The target is bacterial excinuclease ABC subunit C, a nucleotide excision repair protein, and the sequence here may represent a single domain of it. The site runs from a helix through a loop into a strand, mixing charged side chains with small nonpolar patches.

Target sequence: MWYVYFLELSNNSIYIGFSNNLKQRVTAHNDKRVPATAALLPAKLKSYIAVETREKAMSLEKYFKLGSGRAFAKKRFL

Starting antibody Fv: VH: QVQLVQSGAEVKKPGASVKVSCKASGYTFTDYQMHWVRQAPGQGLEWMGRIYPLLDVTKYAPRLQDRVTMTRDTSTSTVYMELSSLRSEDTAVYYCARAGRYNTIAYWGQGTTVTVSS VL: DVVMTQSPLSLPVTLGQPASISCKSSQSVVFSNGINWLHWFQQRPGQSPRRLIYKASDRSSGVPDRFSGSGSGTDFTLKISRVEAEDVGVYYCMQDLHFPDTFGQGTRLEIK

Here is the predicted structure of the unmutated complex.
């Protein structure tokens, strides 16, 4: 199972990523192991989507990083 | 405002266990990590571990890993630290401490004195 | 474990005079984004610790500007420009980049 996840950072921006181990990955962010988020901790898990394949997760991550996908996420579940 | 209120002083015999509570208020409980830090009489601060309440993820100092357990109750916004197989050298003031911005320790509870004596 | 070594361990100071406390880490506490994960705490007699400085040089809310932090990598300094009576206590540095989090042994500041 693969996850596309949404973290609210301390500047109120949303970080989007994907992983096959959501708990471990969110923990890595909050343990300062991800350079992109380390200066904006805490990283608060707001929502996630589970899909069967890595390729589907990557495709969804790309979609949510685009303006239309980001607007949909903000309106519907963020 | 952030408040961390700990349970009262404990006196224990060697070999027993102690469980200290830390009730949090003034913020969203699941948003921030909670740490436990202890201080033996006349000594410095020793980090014991932390819990991330949203995910129930714990990390413990290696020296204490076999004896410490940290848990939380989200319905009461309370964190617990349990230390088992107590020894006289576990006599200390035990603090809960909440992370702030940048996930660094920022807010401290009032401390709980645990005395281990035969 | 990263060892945090403070000096001096005892610091008698005359009121109104400056004070300086050193903290050295056995490993760099700088992450790839340039953040120094080095923090300073004050513990007044009979009280819980309070955070003074985080990320080497940023003052916590409510901390007087006579407290300043500096340094990078492995060498850090806490300075008090003019010591006041309320500054009596023990000062600890702490790093939280490398697991486990570790504190220095403390510097006791006393008024002569």
């Amino acid at each position: 199972m693969w996850y596309v996840y949404f973290l609210e950072l301390s500047n109120n921006s949303i970080y989007i990523g994907f992983s096959n181990n959501l708990k471990q990955r969110v923990t890595a962010h909050n343990d300062k192991r991800v350079p992109a988020t380390a200066a904006l901790l805490p990283a608060k898990l707001k929502s996630y989507i589970a899909v069967e394949t890595r390729e589907k997760a990557m495709s969804l991550e790309k979609y949510f990083k685009l303006g239309s996908g980001r607007a949909f996420a903000k309106k519907r579940f963020l | 405002q952030v408040q961390l209120v700990q349970s009262g002083a404990e006196v224990k015999k060697p070999g027993a266990s102690v469980k200290v509570s830390c009730k949090a208020s003034g913020y969203t409980f699941t948003d921030y990590q909670m740490h436990w830090v202890r201080q033996a009489p006349g000594q410095g601060l020793e980090w014991m571990g932390r819990i991330y309440p949203l995910l129930d993820v714990t990390k413990y100092a290696p020296r204490l890993q076999d004896r410490v357990t940290m848990t939380r109750d989200t319905s009461t916004s309370t964190v617990y630290m349990e230390l088992s197989s107590l020894r006289s050298e576990d006599t200390a003031v035990y603090y809960c401490a909440r992370a702030g911005r940048y996930n660094t320790i920022a807010y401290w509870g009032q401390g709980t004195t645990v005395t281990v004596s035969s | 474990d990263v060892v945090m070594t403070q000096s001096p361990l005892s610091l008698p100071v005359t009121l109104g005079q400056p004070a300086s406390i050193s903290c050295k880490s056995s490993q760099s506490v700088v992450f790839s984004n340039g953040i120094n994960w080095l923090h300073w705490f004050q513990q007044r007699p009979g009280q819980s610790p309070r955070r003074l400085i985080y990320k080497a040089s940023d003052r916590s809310s409510g901390v007087p500007d006579r407290f300043s932090g500096s340094g990078s990598g492995t060498d850090f300094t806490l300075k008090i420009s003019r010591v006041e009576a309320e500054d009596v206590g023990v000062y600890y540095c702490m790093q939280d980049l490398h697991f486990p989090d570790t504190f220095g042994q403390g510097t006791r500041l006393e008024i002569k």

Numbering is sequential along each chain and follows no antibody scheme. Every structure and effect described here is computed, and none has been confirmed by experiment.

The starting Fv serves as the working design, and the first variant is heavy-chain D31N. This CDR-H1 aspartate lies against target Lys44 and forms a salt bridge with it. Predicted affinity is about the same, so the edit is not kept. Asparagine still rests on the lysine and hydrogen bonds to it, which suggests that a neutral polar partner is enough.

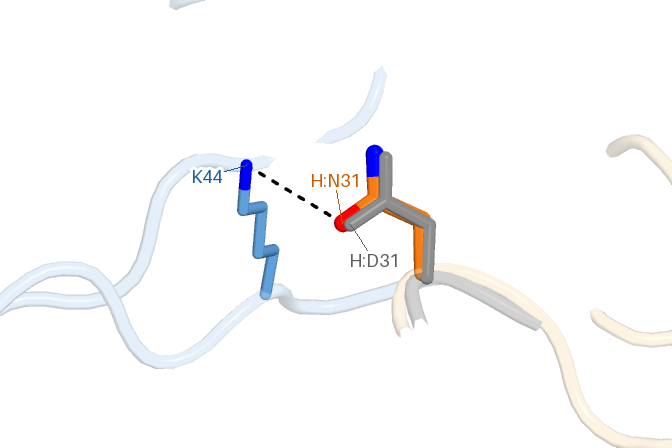
Heavy-chain D31N beside target Lys44, with the old side chain in gray, the new one in orange and the target in blue. Throughout, dashed lines are the polar contacts of just the one model drawn; the discussion ignores those that don't recur across predictions.

Light-chain D96G edits a CDR-L3 aspartate that holds target Lys32 through a salt bridge and a backbone hydrogen bond. Predicted affinity is lower, and the aspartate stays. The glycine variant cannot be placed reliably, so its contacts are unknown. Loss of the side chain and a more flexible loop are both plausible causes.

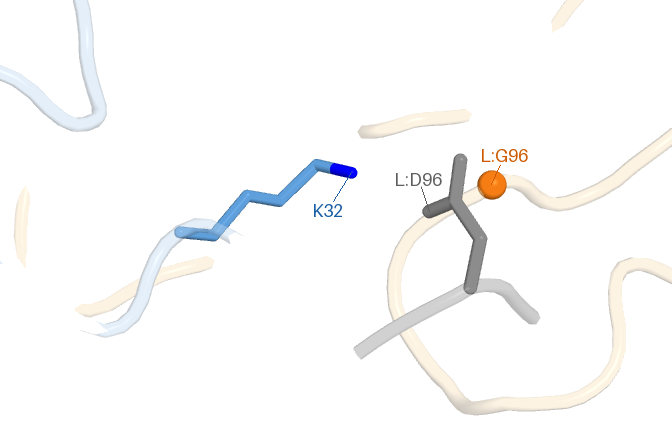
Light-chain D96G with target Lys32.

In heavy-chain Y32V+R101H, the original tyrosine rests on target Pro42, while the arginine only grazes target Ser10, Leu41 and Pro42. The pair leaves predicted affinity essentially unchanged and is set aside. Valine still meets the proline, histidine remains peripheral, and heavy-chain Asn103 loses a hydrogen bond to target Asn30. A smaller nonpolar group appears able to cover the proline.

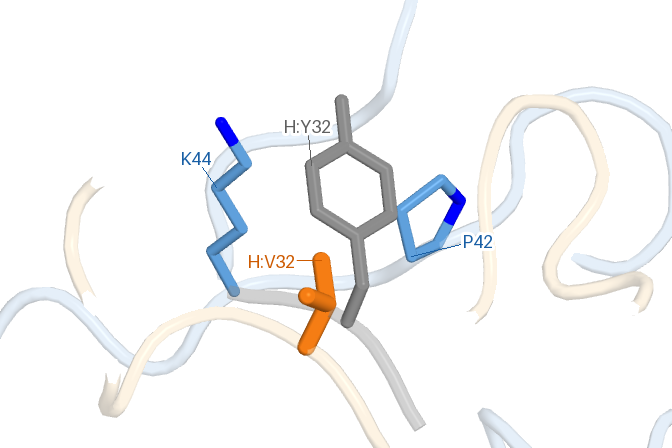
Heavy-chain Y32V with target Pro42 and Lys44.

Heavy-chain Y102I+N103W changes two neighbors in CDR-H3. The tyrosine contacts target Ala39 and pairs backbone to backbone with target Leu41. The asparagine hydrogen bonds to the side chain and backbone of target Asn30 and sits against target Leu41 and Pro42. Predicted affinity is far lower, and neither edit is kept. No dependable binding geometry emerges. Tryptophan may be too bulky, or the branched isoleucine may disturb the backbone pairing, but their effects cannot be separated.

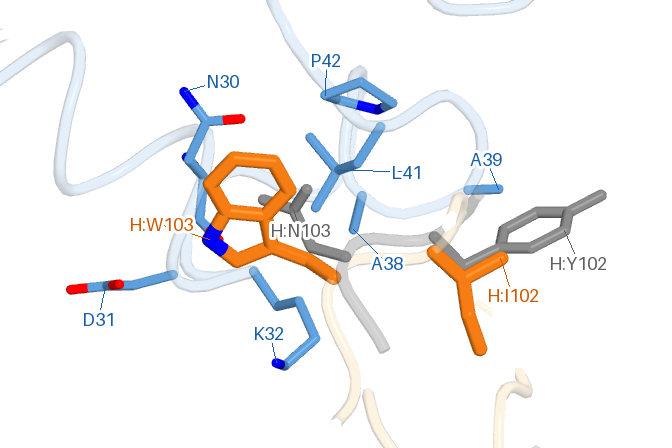
Heavy-chain Y102I+N103W among target Asn30, Ala39, Leu41, Pro42 and their neighbors.

Heavy-chain L54Q replaces a CDR-H2 leucine that leans on target Leu45. Predicted affinity is higher, and this variant becomes the working design. Glutamine preserves the contact and adds a hydrogen bond to the backbone of target Leu45. The gain probably comes from its amide satisfying a polar group on the strand, which a leucine side chain cannot do.

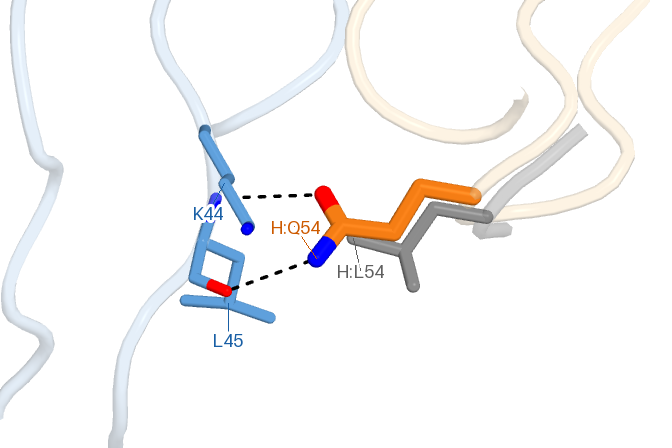
Heavy-chain L54Q with target Lys44 and Leu45.

Next is heavy-chain Q33Y+Y52L. The glutamine only brushes target Asn30 and Asp31, and the tyrosine hydrogen bonds to the backbone of target Ala43. The pair gives higher predicted affinity, so both edits join the working design. Heavy-chain Tyr33 lies against target Asn30 and hydrogen bonds to target Asp31, while heavy-chain Leu52 gives up the backbone bond and sits loosely near target Val26 and Asn30. The new ring's reach may outweigh that loss, although the credit belongs to the pair.

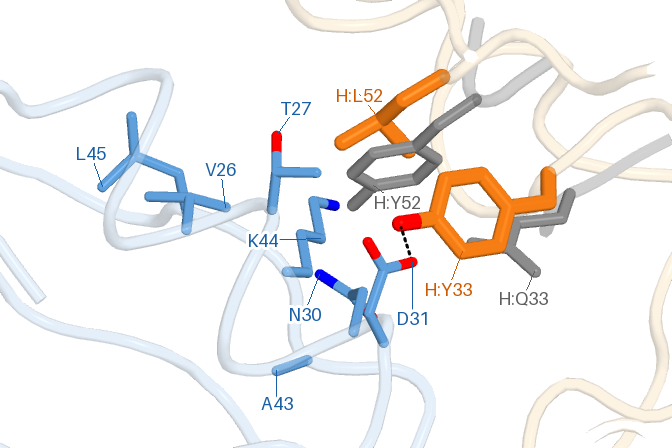
Heavy-chain Q33Y+Y52L with target residues including Val26, Asn30, Asp31 and Ala43.

Heavy-chain R101G removes the CDR-H3 side chain that skims target Ser10, Leu41 and Pro42. Predicted affinity hardly moves, and the working design keeps its arginine. Glycine retains only a faint contact with target Leu41, so the long charged side chain seems to contribute little.

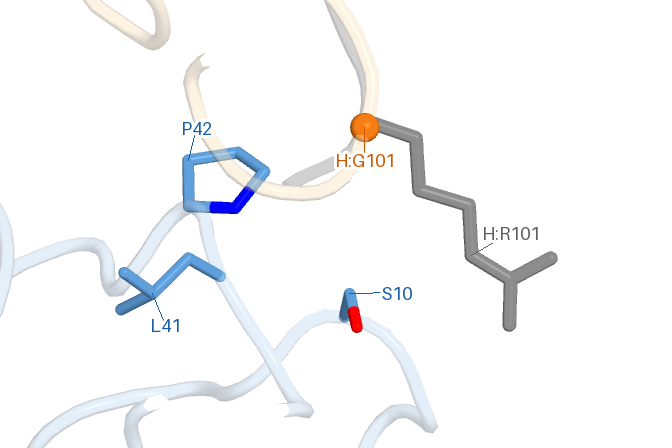
Heavy-chain R101G near target Ser10, Leu41 and Pro42.

Heavy-chain Q54F exchanges the glutamine that touches target Leu45 and bonds to its backbone. The result is much lower predicted affinity, and glutamine stays. Phenylalanine still contacts the leucine but offers no hydrogen bond. Both nonpolar residues tried here trail glutamine, which points to that bond, and the ring's bulk may be a further cost.

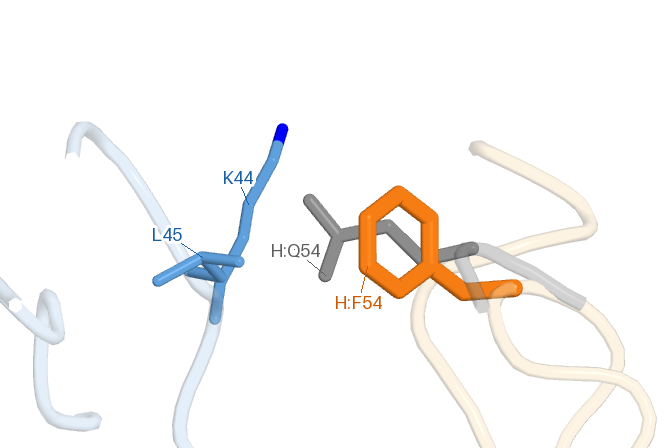
Heavy-chain Q54F beside target Lys44 and Leu45.

Heavy-chain P53V alters a CDR-H2 proline with no consistent contact with the target. Predicted affinity comes out higher, and the edit is carried forward. Valine does not engage the target either, and heavy-chain Asp31 stops lying against target Lys44, though their salt bridge remains. The contacts do not explain the gain; a change in loop shape is one possibility.

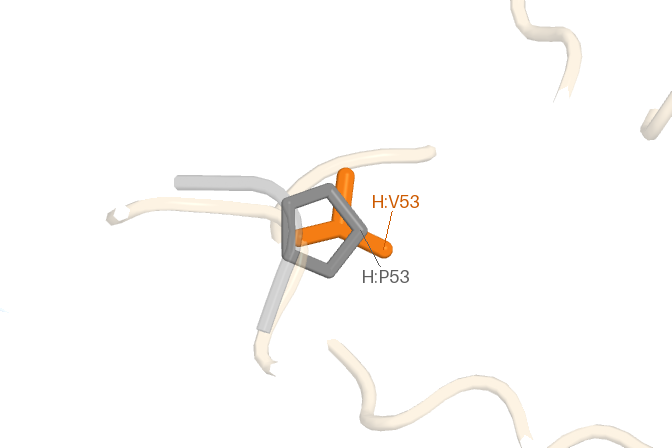
Heavy-chain P53V, with no target residue close enough to be drawn.

The next variant is heavy-chain Y33Q + light-chain L97Y. The tyrosine engages target Asn30 and Asp31, and the CDR-L3 leucine makes a backbone hydrogen bond to target Arg33. With predicted affinity about level, neither edit is adopted. The glutamine has no lasting contact, whereas light-chain Tyr97 keeps the backbone bond and adds packing and another hydrogen bond with the arginine. Heavy-chain Leu52 also settles against target Asn30, and light-chain Phe31 against target Val34. Gains and losses may cancel.

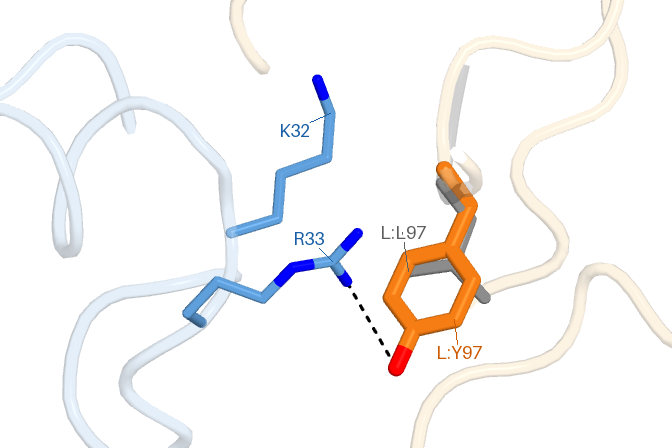
Light-chain L97Y with target Lys32 and Arg33.

Light-chain F31P replaces a CDR-L1 ring that spans target Lys32, Arg33, Pro35 and Ala38. There is no appreciable change in predicted affinity, and phenylalanine is retained. Proline makes no regular contact, and light-chain Asp96 loses its salt bridge to target Lys32. Why these losses are tolerated is unclear, but the result hints that light-chain D96G costs more than a salt bridge alone.

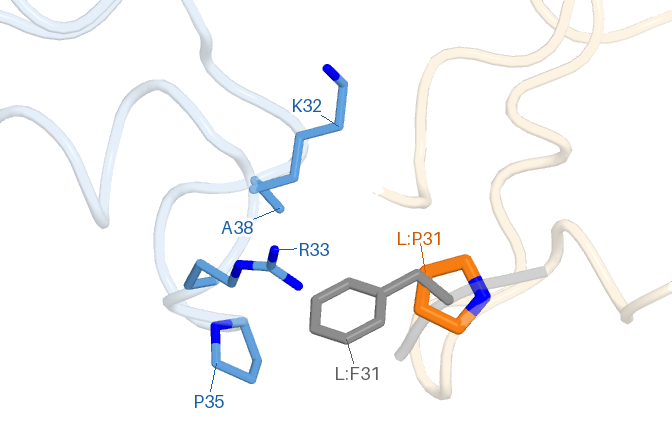
Light-chain F31P with target Lys32, Arg33, Pro35 and Ala38.

Light-chain W37F edits a framework tryptophan that lies along target Lys32. Predicted affinity is similar, so the working design stands. Phenylalanine covers the same lysine, and heavy-chain Leu52 gains contact with target Asn30. The smaller ring seems sufficient for the lysine's nonpolar stem.

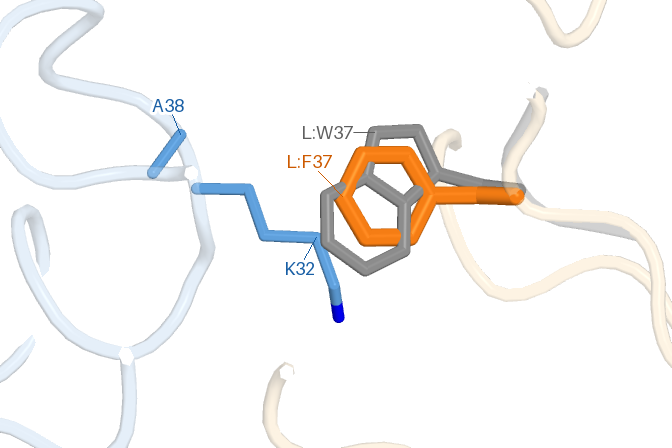
Light-chain W37F with target Lys32 and Ala38.

Heavy-chain L55E changes a CDR-H2 leucine that nestles against target Lys23 and Val26 and makes a backbone hydrogen bond to that lysine. Predicted affinity is far lower, and the edit is dropped. Glutamate keeps the backbone bond and the valine contact, but it no longer lies along the lysine and forms no salt bridge with it. Heavy-chain Gln54 also loses its packing against target Leu45. The likely problem is a charge placed on a nonpolar patch, despite the opposite charge nearby.

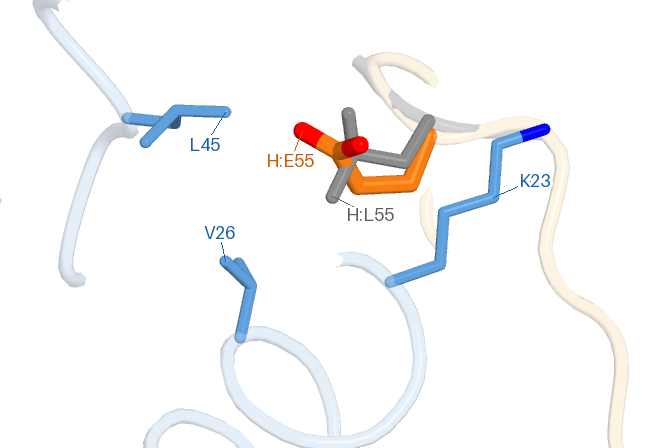
Heavy-chain L55E with target Lys23, Val26 and Leu45.

Heavy-chain N103M replaces the asparagine that hydrogen bonds to target Asn30 and rests on target Leu41 and Pro42. Predicted affinity holds roughly steady, and asparagine remains. Methionine fits against all three residues without hydrogen bonds, while heavy-chain Tyr33 gains a bond to the backbone of target Thr27. These contacts may compensate, and a flexible chain may fit where a rigid tryptophan would not.

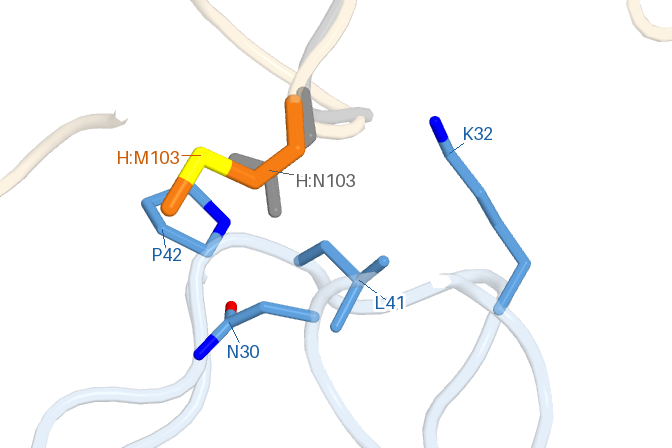
Heavy-chain N103M with target Asn30, Lys32, Leu41 and Pro42.

In heavy-chain Q54F+K59N, the glutamine bonds to the backbone of target Leu45 and the lysine forms a salt bridge with target Asp31. This variant has much lower predicted affinity and is not kept. Phenylalanine scarcely reaches the leucine, asparagine finds no stable partner, and heavy-chain Val57 loses contact with target Thr27. Because Q54F alone causes a large drop in an earlier working design, the cost of K59N is unresolved.

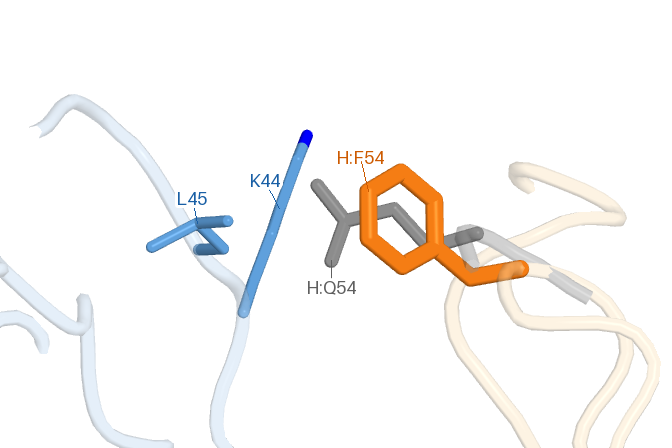
Heavy-chain Q54F, from the paired variant, with target Lys44 and Leu45.

The best design overall carries heavy-chain Q33Y+Y52L+P53V+L54Q with an unchanged light chain. Its predicted affinity is far higher than that of the start, and its interface is modelled with confidence.

Final sequence: VH: QVQLVQSGAEVKKPGASVKVSCKASGYTFTDYYMHWVRQAPGQGLEWMGRILVQLDVTKYAPRLQDRVTMTRDTSTSTVYMELSSLRSEDTAVYYCARAGRYNTIAYWGQGTTVTVSS VL: DVVMTQSPLSLPVTLGQPASISCKSSQSVVFSNGINWLHWFQQRPGQSPRRLIYKASDRSSGVPDRFSGSGSGTDFTLKISRVEAEDVGVYYCMQDLHFPDTFGQGTRLEIK

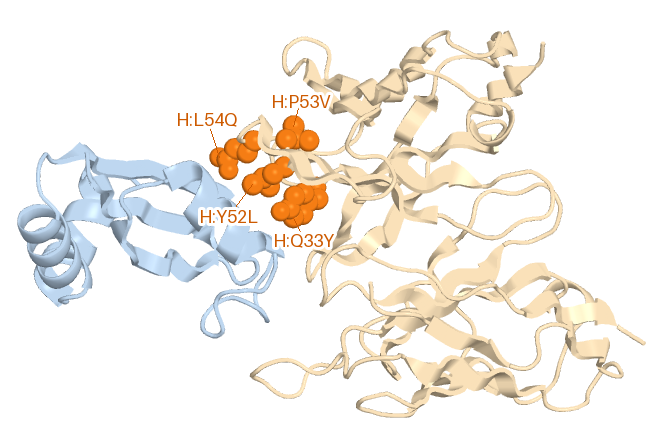
The final complex, with the target in pale blue, the binder in pale orange and the side chains of heavy-chain Q33Y+Y52L+P53V+L54Q as orange spheres.

Against this target, the predictions most clearly favor a polar and a nonpolar side chain next to each other in CDR-H2: heavy-chain Gln54 to bond with the backbone of target Leu45, and heavy-chain Leu55 to cover target Lys23 and Val26. They also favor heavy-chain Val53, for reasons the contacts do not reveal, and heavy-chain Tyr33 with Leu52 as a pair. That tyrosine joins heavy-chain Arg50 and Lys59 around target Asp31. Heavy-chain Tyr102 and either asparagine or methionine at 103 cover the target loop from Ala39 to Pro42, while light-chain Asp96 holds target Lys32. Heavy-chain positions 31, 32 and 101 and light-chain positions 31 and 37 tolerate the replacements tried. The predictions argue against phenylalanine at heavy-chain 54, glutamate at heavy-chain 55, glycine at light-chain 96, and isoleucine and tryptophan together at heavy-chain 102 and 103.